# Fitting a minibinder to a helix and loop surface

A surface that mixes exposed hydrophobic groups with positive charges poses a double problem: a binder must cover the first without stranding the second away from water or a counter-charge. The UPF0102 protein HWE23_07060, from Alphaproteobacteria, presents such a site, with a leucine-rich helical face beside loops bearing tryptophan, arginine and lysine. All structures and binding effects described here came from computation, not from experiment.

Target sequence: MQKRDRLQTKRRRNAYRLGLGAETLAALALQITGWRILKRRYKTSAGEIDLIAKRGKTVAFVEVKARKTRDAALDAVTYRSQQRIGRAARIFIAEHPKAGFFTLRFDVVIVRPWRWPERLADAFQPPFD

Starting minibinder, 82 residues: MENLSPEESIEAGYDFARRLPPEIFERLFESLRLVFEDDPEVRAEGRAAFRRAIERARARGDGRKARELLALYRRLFPGDDQ

Predicted starting complex, target first:
Amino acid sequence: MQKRDRLQTKRRRNAYRLGLGAETLAALALQITGWRILKRRYKTSAGEIDLIAKRGKTVAFVEVKARKTRDAALDAVTYRSQQRIGRAARIFIAEHPKAGFFTLRFDVVIVRPWRWPERLADAFQPPFD
Amino acid sequence: MENLSPEESIEAGYDFARRLPPEIFERLFESLRLVFEDDPEVRAEGRAAFRRAIERARARGDGRKARELLALYRRLFPGDDQ
Repeated sequence: MQKRDRLQTKRRRNAYRLGLGAETLAALALQITGWRILKRRYKTSAGEIDLIAKRGKTVAFVEVKARKTRDAALDAVTYRSQQRIGRAARIFIAEHPKAGFFTLRFDVVIVRPWRWPERLADAFQPPFD
Repeated sequence: MENLSPEESIEAGYDFARRLPPEIFERLFESLRLVFEDDPEVRAEGRAAFRRAIERARARGDGRKARELLALYRRLFPGDDQ
């Protein structure tokens, strides 16, 4: 009898669906407002960036946070995660030299239930040295 | 950035989304379904917010919007009758 195990499995599947659905919703919301998605789930030795998007002369490195409340989503954007995203962005820039001709920005997209995704433009600025 | 209530967000999202090509609308709708889909608290909030959004549309005399929001509600909560 594995009632507890089945509940834990369902919760893990729920978490996977939340991440996948939230990332897709964020990408669609960006595309609707004129952004072109360059990369999804861009993986590097230093970490992973959820979305990399471009609009005009701006390239945004986007972290997607899906939470029940805005405060919980903001709390999930930790100093450690910002450092990791910054290191991954440096790898992206090294692999795409023309990215240096654009304004580079770090955005957060907050996804809450039954709310339109909220984009926090220029939400953090990790070091680039 | 938006300080809208859930029902206001549903109405605003509907007003925007109804103008999208049908295939883009369906991808958006499926993505919304996947976010927190099996969370009872989120589903309860959604039921209440959709009901309030429908009633707000009816109160303004917007029968088309009320009917279309009701159709979306039934797709999101097919086991809720009733």

Each step applied mutations to the best design so far, called the parent. Target residues are always identified as such, and all others belong to the binder.

## The helical faces and their flanking loops

Step 1 tested F16->L + S31->E + F50->L, and the predicted verdict was a loss. In the parent, F16 of helix 1 lay against target I32, S31 of helix 2 against target L25, and F50 of helix 3 against target W114. The variant could not be placed reliably. Shrinking two aromatic residues and putting a charge beside a leucine were both plausible costs.

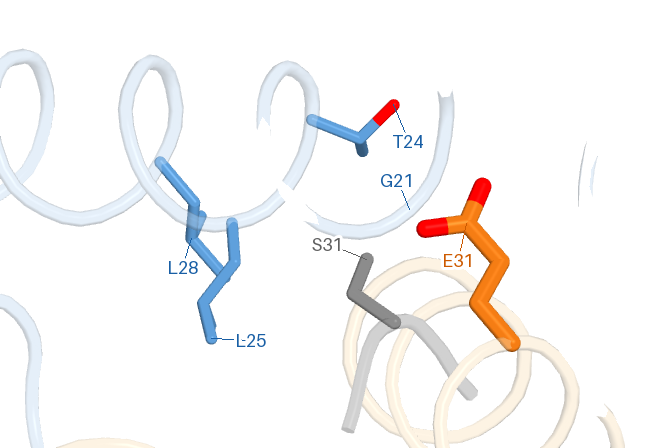
S31->E near target G21, T24, L25 and L28, with the old side chain gray, the new one orange and target residues blue. Dashes in these pictures mark polar contacts in a single prediction; the discussion ignores those that don't recur across predictions.

In step 2, L34->R + F36->D weakened the predicted association relative to the parent. On helix 2, L34 had only grazed target R17 and L18, whereas F36 had nestled among target L18, A66, R67 and P113. No dependable complex emerged. Aspartate probably could not replace the ring's packing, and arginine may have been repelled by target R17.

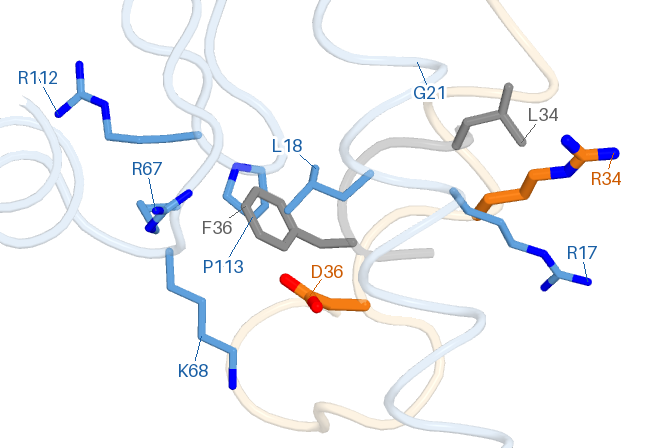
L34->R + F36->D with target R17, L18, R67, K68 and P113.

For predicted binding, L20->Q + F50->R in step 3 was detrimental. The loop residue L20 had made no lasting contact, while F50 had met target W114. The variant's position was uncertain, but two polar replacements could have disturbed either that contact or the binder's own core.

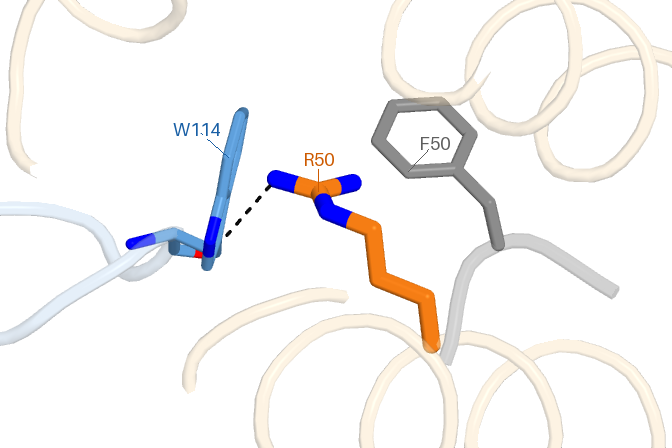
F50->R beside target W114.

Step 4 examined L4->F + F50->L, and the computed verdict was a loss. L4, in the opening loop, had hydrogen-bonded to target R115 through its backbone, which phenylalanine could in principle also do. Suspicion therefore fell on removing the F50 ring from target W114, although there was no trustworthy structure to confirm it.

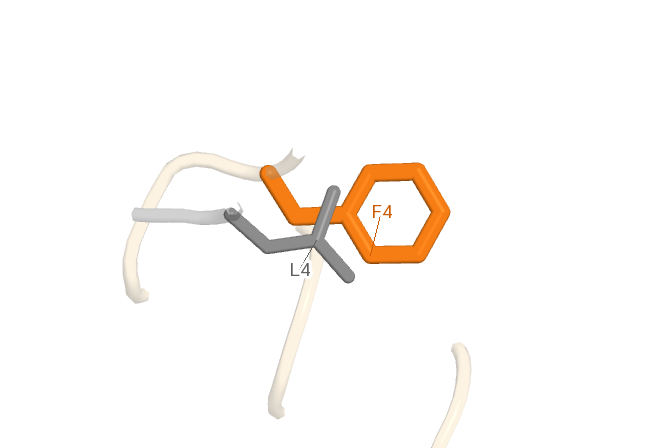
L4->F, with the variant overlaid on the parent's pose and no target residue near enough to draw.

Compared with the parent, F36->Y + D38->Y + E45->Y in step 5 weakened the modelled association. Besides altering the ring at 36, it replaced loop residue D38, which had touched target K10 and N14, and E45 of helix 3, which had touched target W114. The new contacts were unresolved, but losing two acids may have suited this basic surface poorly.

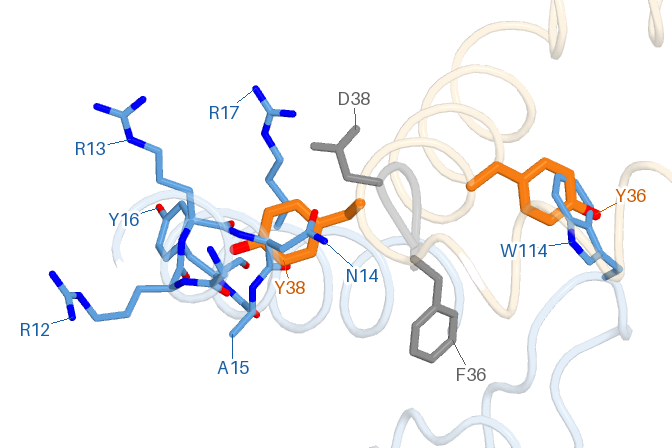
F36->Y + D38->Y overlaid on the parent's pose, with target R11 through R17 and W114.

In step 6, F16->L + V35->L was beneficial for predicted binding. L16 kept the contact with target I32 and also reached target W116. On helix 2, V35 had touched target L18, G21 and V111, of which leucine retained only the first. Elsewhere, P6 gained target W114, and S9 settled against target W116 and hydrogen-bonded to its backbone. Better seating of helix 1 seemed the likely benefit, though neither mutation could be credited alone. Both were carried forward.

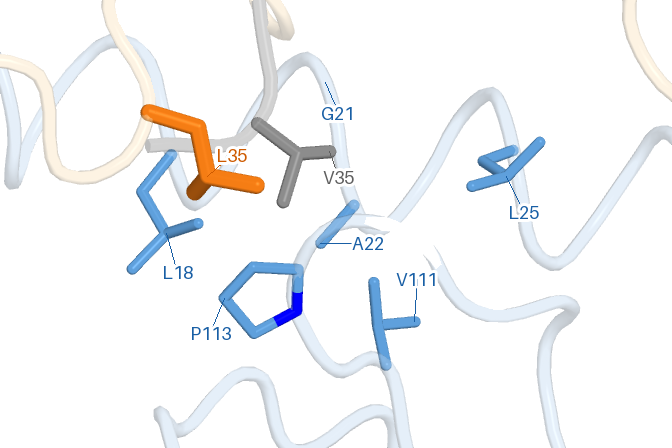
V35->L among target L18, G21, A22, L25, V111 and P113.

## The tryptophan loop and the charged rim

Step 7 tested P6->Y + S31->W + E37->Q, and the predicted verdict was a large loss. P6 of helix 1 had rested on target W114 and R115, S31 had faced target G21, and loop residue E37 had formed a salt bridge with target K10. No convincing arrangement was found. Tryptophan may have crowded the closely approaching helices, and neutral glutamine could not preserve an ion pair.

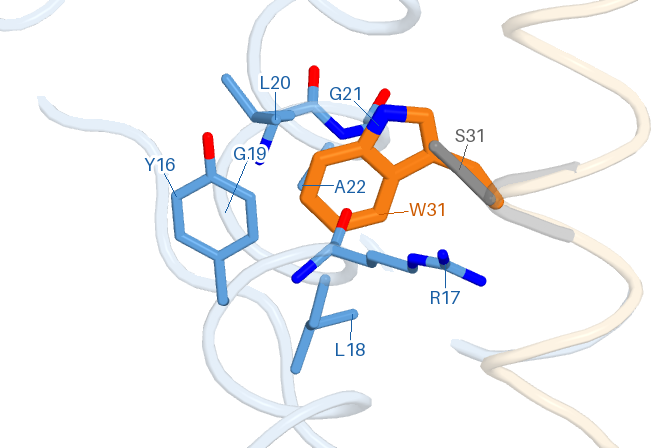
S31->W overlaid on the parent's pose, beside target Y16 through A22.

Relative to the parent, E2->K + D39->F + G46->N in step 8 greatly weakened the predicted association. The loop acids E2 and D39 had paired with target R119 and K68, respectively, and G46 of helix 3 had brushed target W114. The variant had no reliable placement, but reversing one charge and deleting another offered a likely explanation.

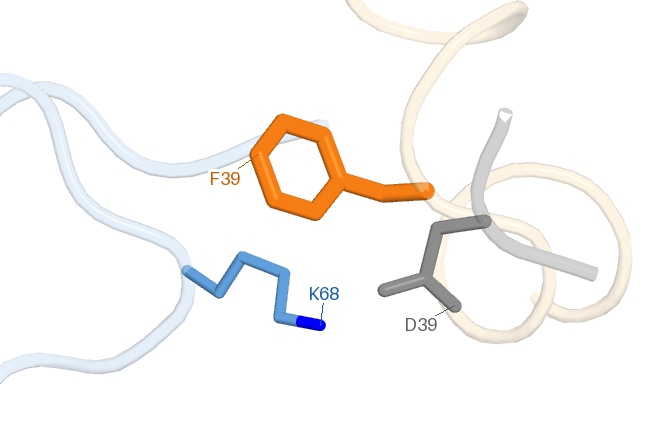
D39->F overlaid on the parent's pose, beside target K68.

For computed binding, S9->E + F50->L in step 9 was strongly detrimental. S9 had fitted against target R115 and W116, bonding to the latter's backbone, and F50 had still met target W114. The resulting geometry was uncertain. Glutamate is longer than serine and lacks its hydroxyl, so it may have spoiled that fit while leucine reduced the aromatic packing.

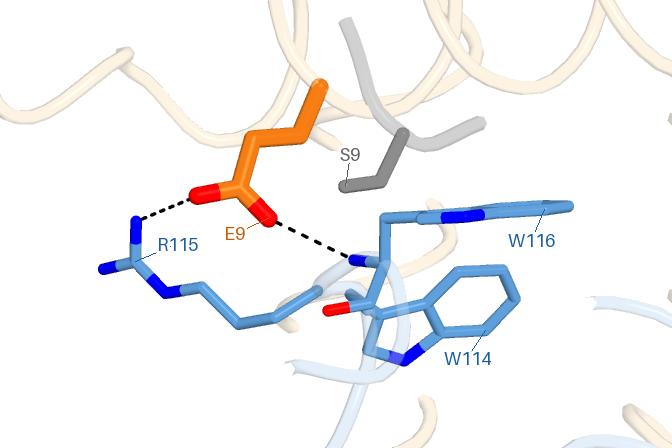
S9->E beside target W114, R115 and W116.

Step 10 examined F50->L + F77->W, and the modelled verdict was a loss. F50 and loop residue F77 had both pressed against target W114, but neither replacement held a steady contact. E45 and helix 4 residue L76 lost that tryptophan too. New contacts from I10 to target W114 and from I24 to target L28 apparently did not make up for dispersing this cluster.

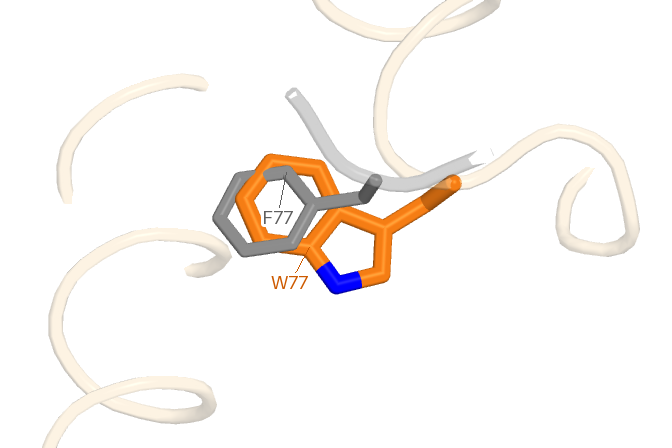
F77->W, with the old binder overlaid on the new pose and no target residue near enough to draw.

In step 11, E2->R + F36->R sharply weakened the computed association relative to the parent. E2 had paired with target R119, and F36 had lain among target L18, R67, K68 and P113. Although the variant's contacts could not be established, both arginines were introduced opposite positive charges, suggesting repulsion.

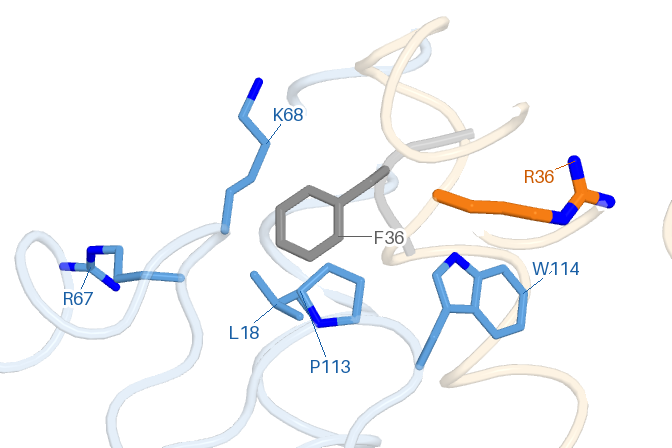
F36->R overlaid on the parent's pose, with target L18, R67, K68, P113 and W114.

For predicted binding, P6->D + S9->Y in step 12 was highly detrimental. These two compact helix 1 residues had together followed target W114, R115 and W116, and no credible complex formed without them. Aspartate may have lost the packing of the proline ring, and tyrosine was probably too bulky to reproduce serine's hydrogen bond.

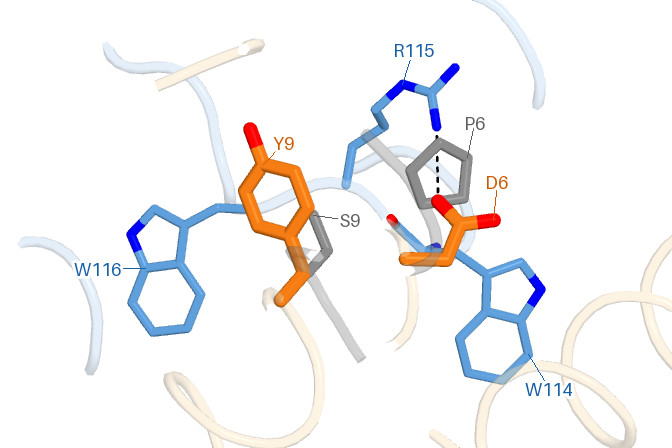
P6->D + S9->Y beside target W114, R115 and W116.

## Helices 1 and 2 across the site

Step 13 tested L34->F + F36->Y, and the predicted verdict was a gain. The binder shifted: position 34 gave up target R17, and position 36 left target L18, R67, K68 and P113 for target W114. N3 gained a hydrogen bond to target R112, and L4 and A12 reached target W116. Meanwhile, P6 and E45 lost target W114, and L35 lost target L18. These exchanges did not clearly explain the gain, but the result showed that F36->Y, also present in step 5, was acceptable in different company. This variant became the parent.

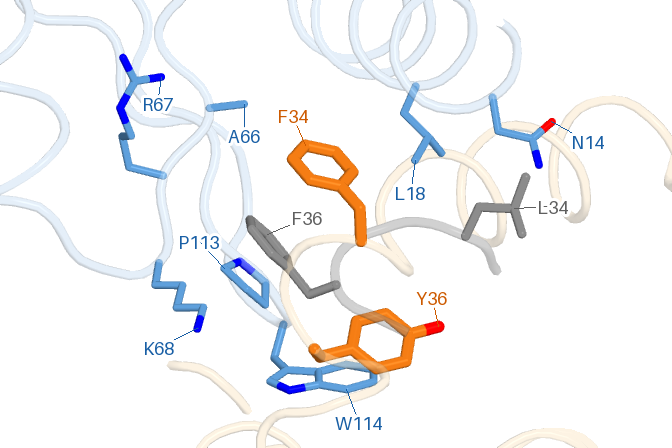
L34->F + F36->Y with target N14, L18, A66, R67, K68, P113 and W114.

Against that parent, L4->P + F34->M in step 14 weakened the predicted association. L4 had packed against target W116 and made a backbone hydrogen bond to target R115. Proline, which lacks an amide hydrogen and restricts the backbone, merely skimmed that arginine. Neither residue at 34 made a persistent contact. As the binder moved, L28, L35 and Y36 gained packing while A12, F29 and S31 lost it. A looser hold around target W116 may have tipped the balance.

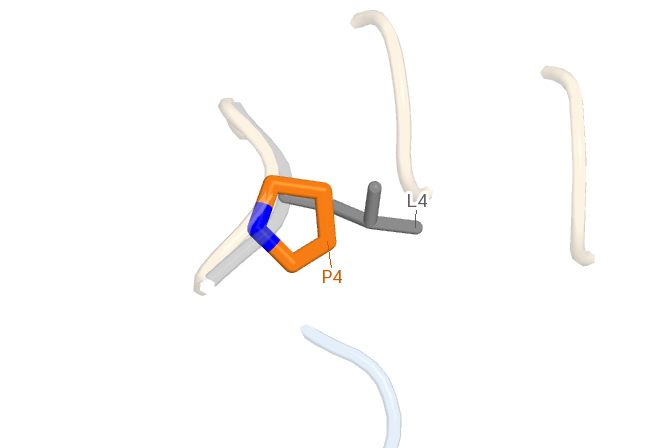
L4->P, with the old binder overlaid on the new pose and no target residue near enough to draw.

In step 15, P6->E + R27->W was strongly detrimental to modelled binding. P6 had leaned on target R115, whereas R27 of helix 2 had no stable partner. With the variant's position unresolved, the contacts explained little beyond a possible cost of removing proline.

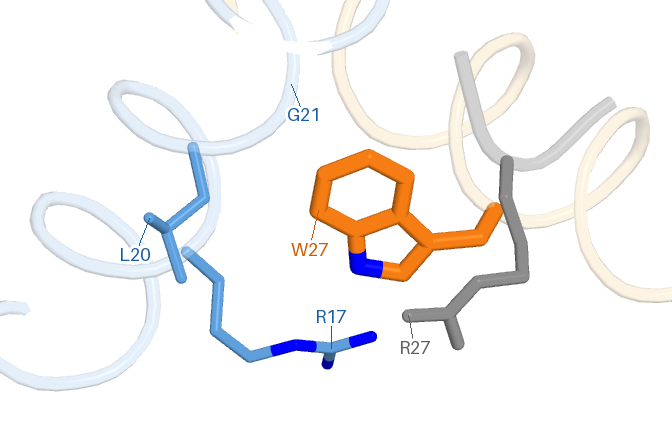
R27->W overlaid on the parent's pose, near target R17, L20 and G21.

Step 16 examined L32->K + R33->F + E37->P, and the computed verdict was a large loss. Of the three, only L32 on helix 2 had consistently touched the site in this parent, at target A22 and V111. No reliable structure resulted. Burying lysine in that nonpolar patch would probably be costly, and proline might have distorted the following loop.

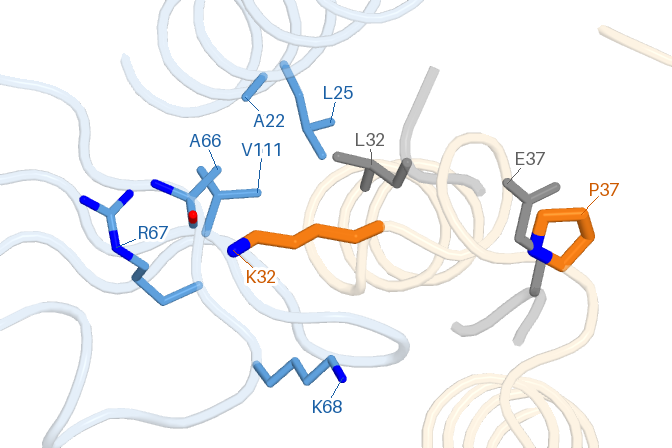
L32->K + E37->P overlaid on the parent's pose, with target A22, L25, A66, R67, K68 and V111.

Relative to the parent, S9->T + E30->N + L35->A in step 17 strengthened the predicted association. Threonine preserved serine's contacts, including the bond to the backbone of target W116, and added target W114, consistent with keeping a hydroxyl while gaining a methyl group. On helix 2, the previously unengaged position 30 now grazed target R17. L35 had lain against target A66, R67, K68 and P113, whereas alanine met target L18.

The binder shifted again, bringing I10 onto target W114, L20 onto target L28, and L28 onto target G21. N3 lost its bond to target R112, L16 left target W116, and F29 left target W114. The smaller alanine may have permitted this reseating, but the contributions were not separated. All three mutations were kept.

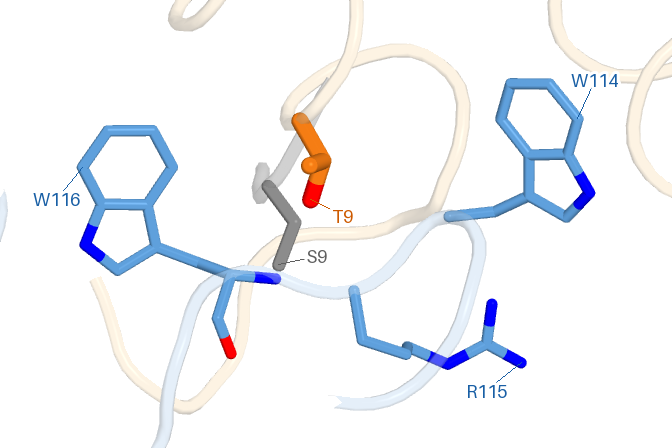
S9->T beside target W114, R115 and W116.

For predicted binding, L4->V + I10->E + Y36->F in step 18 was severely detrimental. L4 had only brushed target W116, I10 had packed against target W114, and Y36 had sat among target L18, K68 and P113. The variant could not be positioned with confidence. Because earlier parents had accommodated F36, a charge at position 10 was the likelier cause, though this remained unproven.

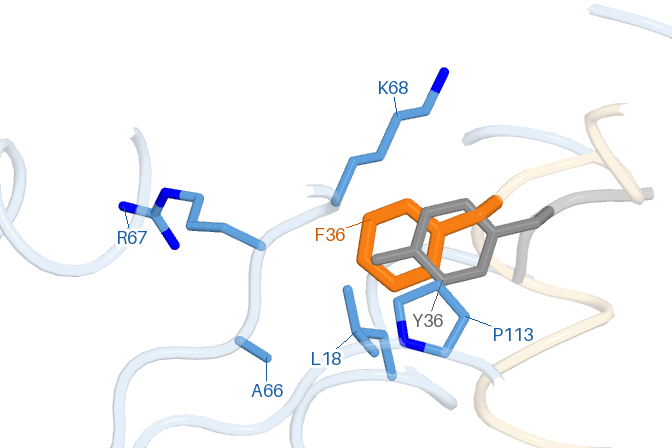
Y36->F among target L18, A66, R67, K68 and P113.

## The whole interface

The best design came from step 17 and was predicted to bind far better than the start, with a confidently modelled interface. Its net changes were S9->T + F16->L + E30->N + L34->F + V35->A + F36->Y.

Final sequence: MENLSPEETIEAGYDLARRLPPEIFERLFNSLRFAYEDDPEVRAEGRAAFRRAIERARARGDGRKARELLALYRRLFPGDDQ

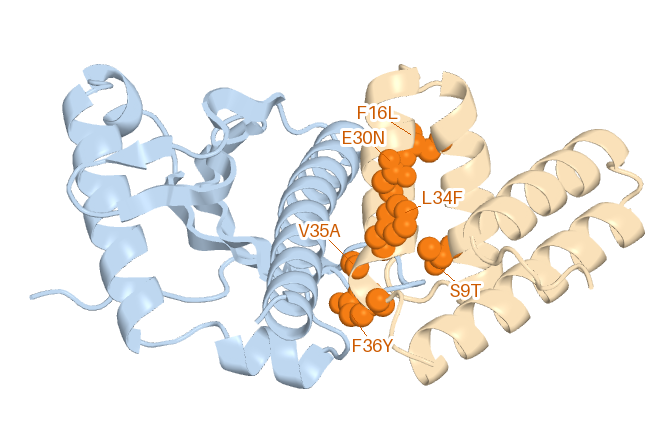
The final complex, with the target pale blue, the binder pale orange and side chains that differ from the start as orange spheres.

The predictions favored a largely hydrophobic enclosure for target W114, supplied by I10, L32, F50, L76 and F77. Along target R115 and W116, they favored proline at 6 and a small hydroxyl-bearing residue at 9. Against the target's helical face, the preferred design used leucines at 16, 20 and 28, small residues at 31 and 35, and phenylalanine at 34. An aromatic ring at 36 spanned target L18, K68 and P113. At the rim, acids at 37 and 38 paired with target K10, those at 39 and 41 with target K68, and that at 45 with target R115.

Because mutations always came in groups, the cautions are inferences. The predictions disfavored designs that put charges at 10, 32 or 36, placed bulky or acidic residues at 6, 9 or 31, removed the ring at 50, or gave up the acids facing the target's lysines and arginines.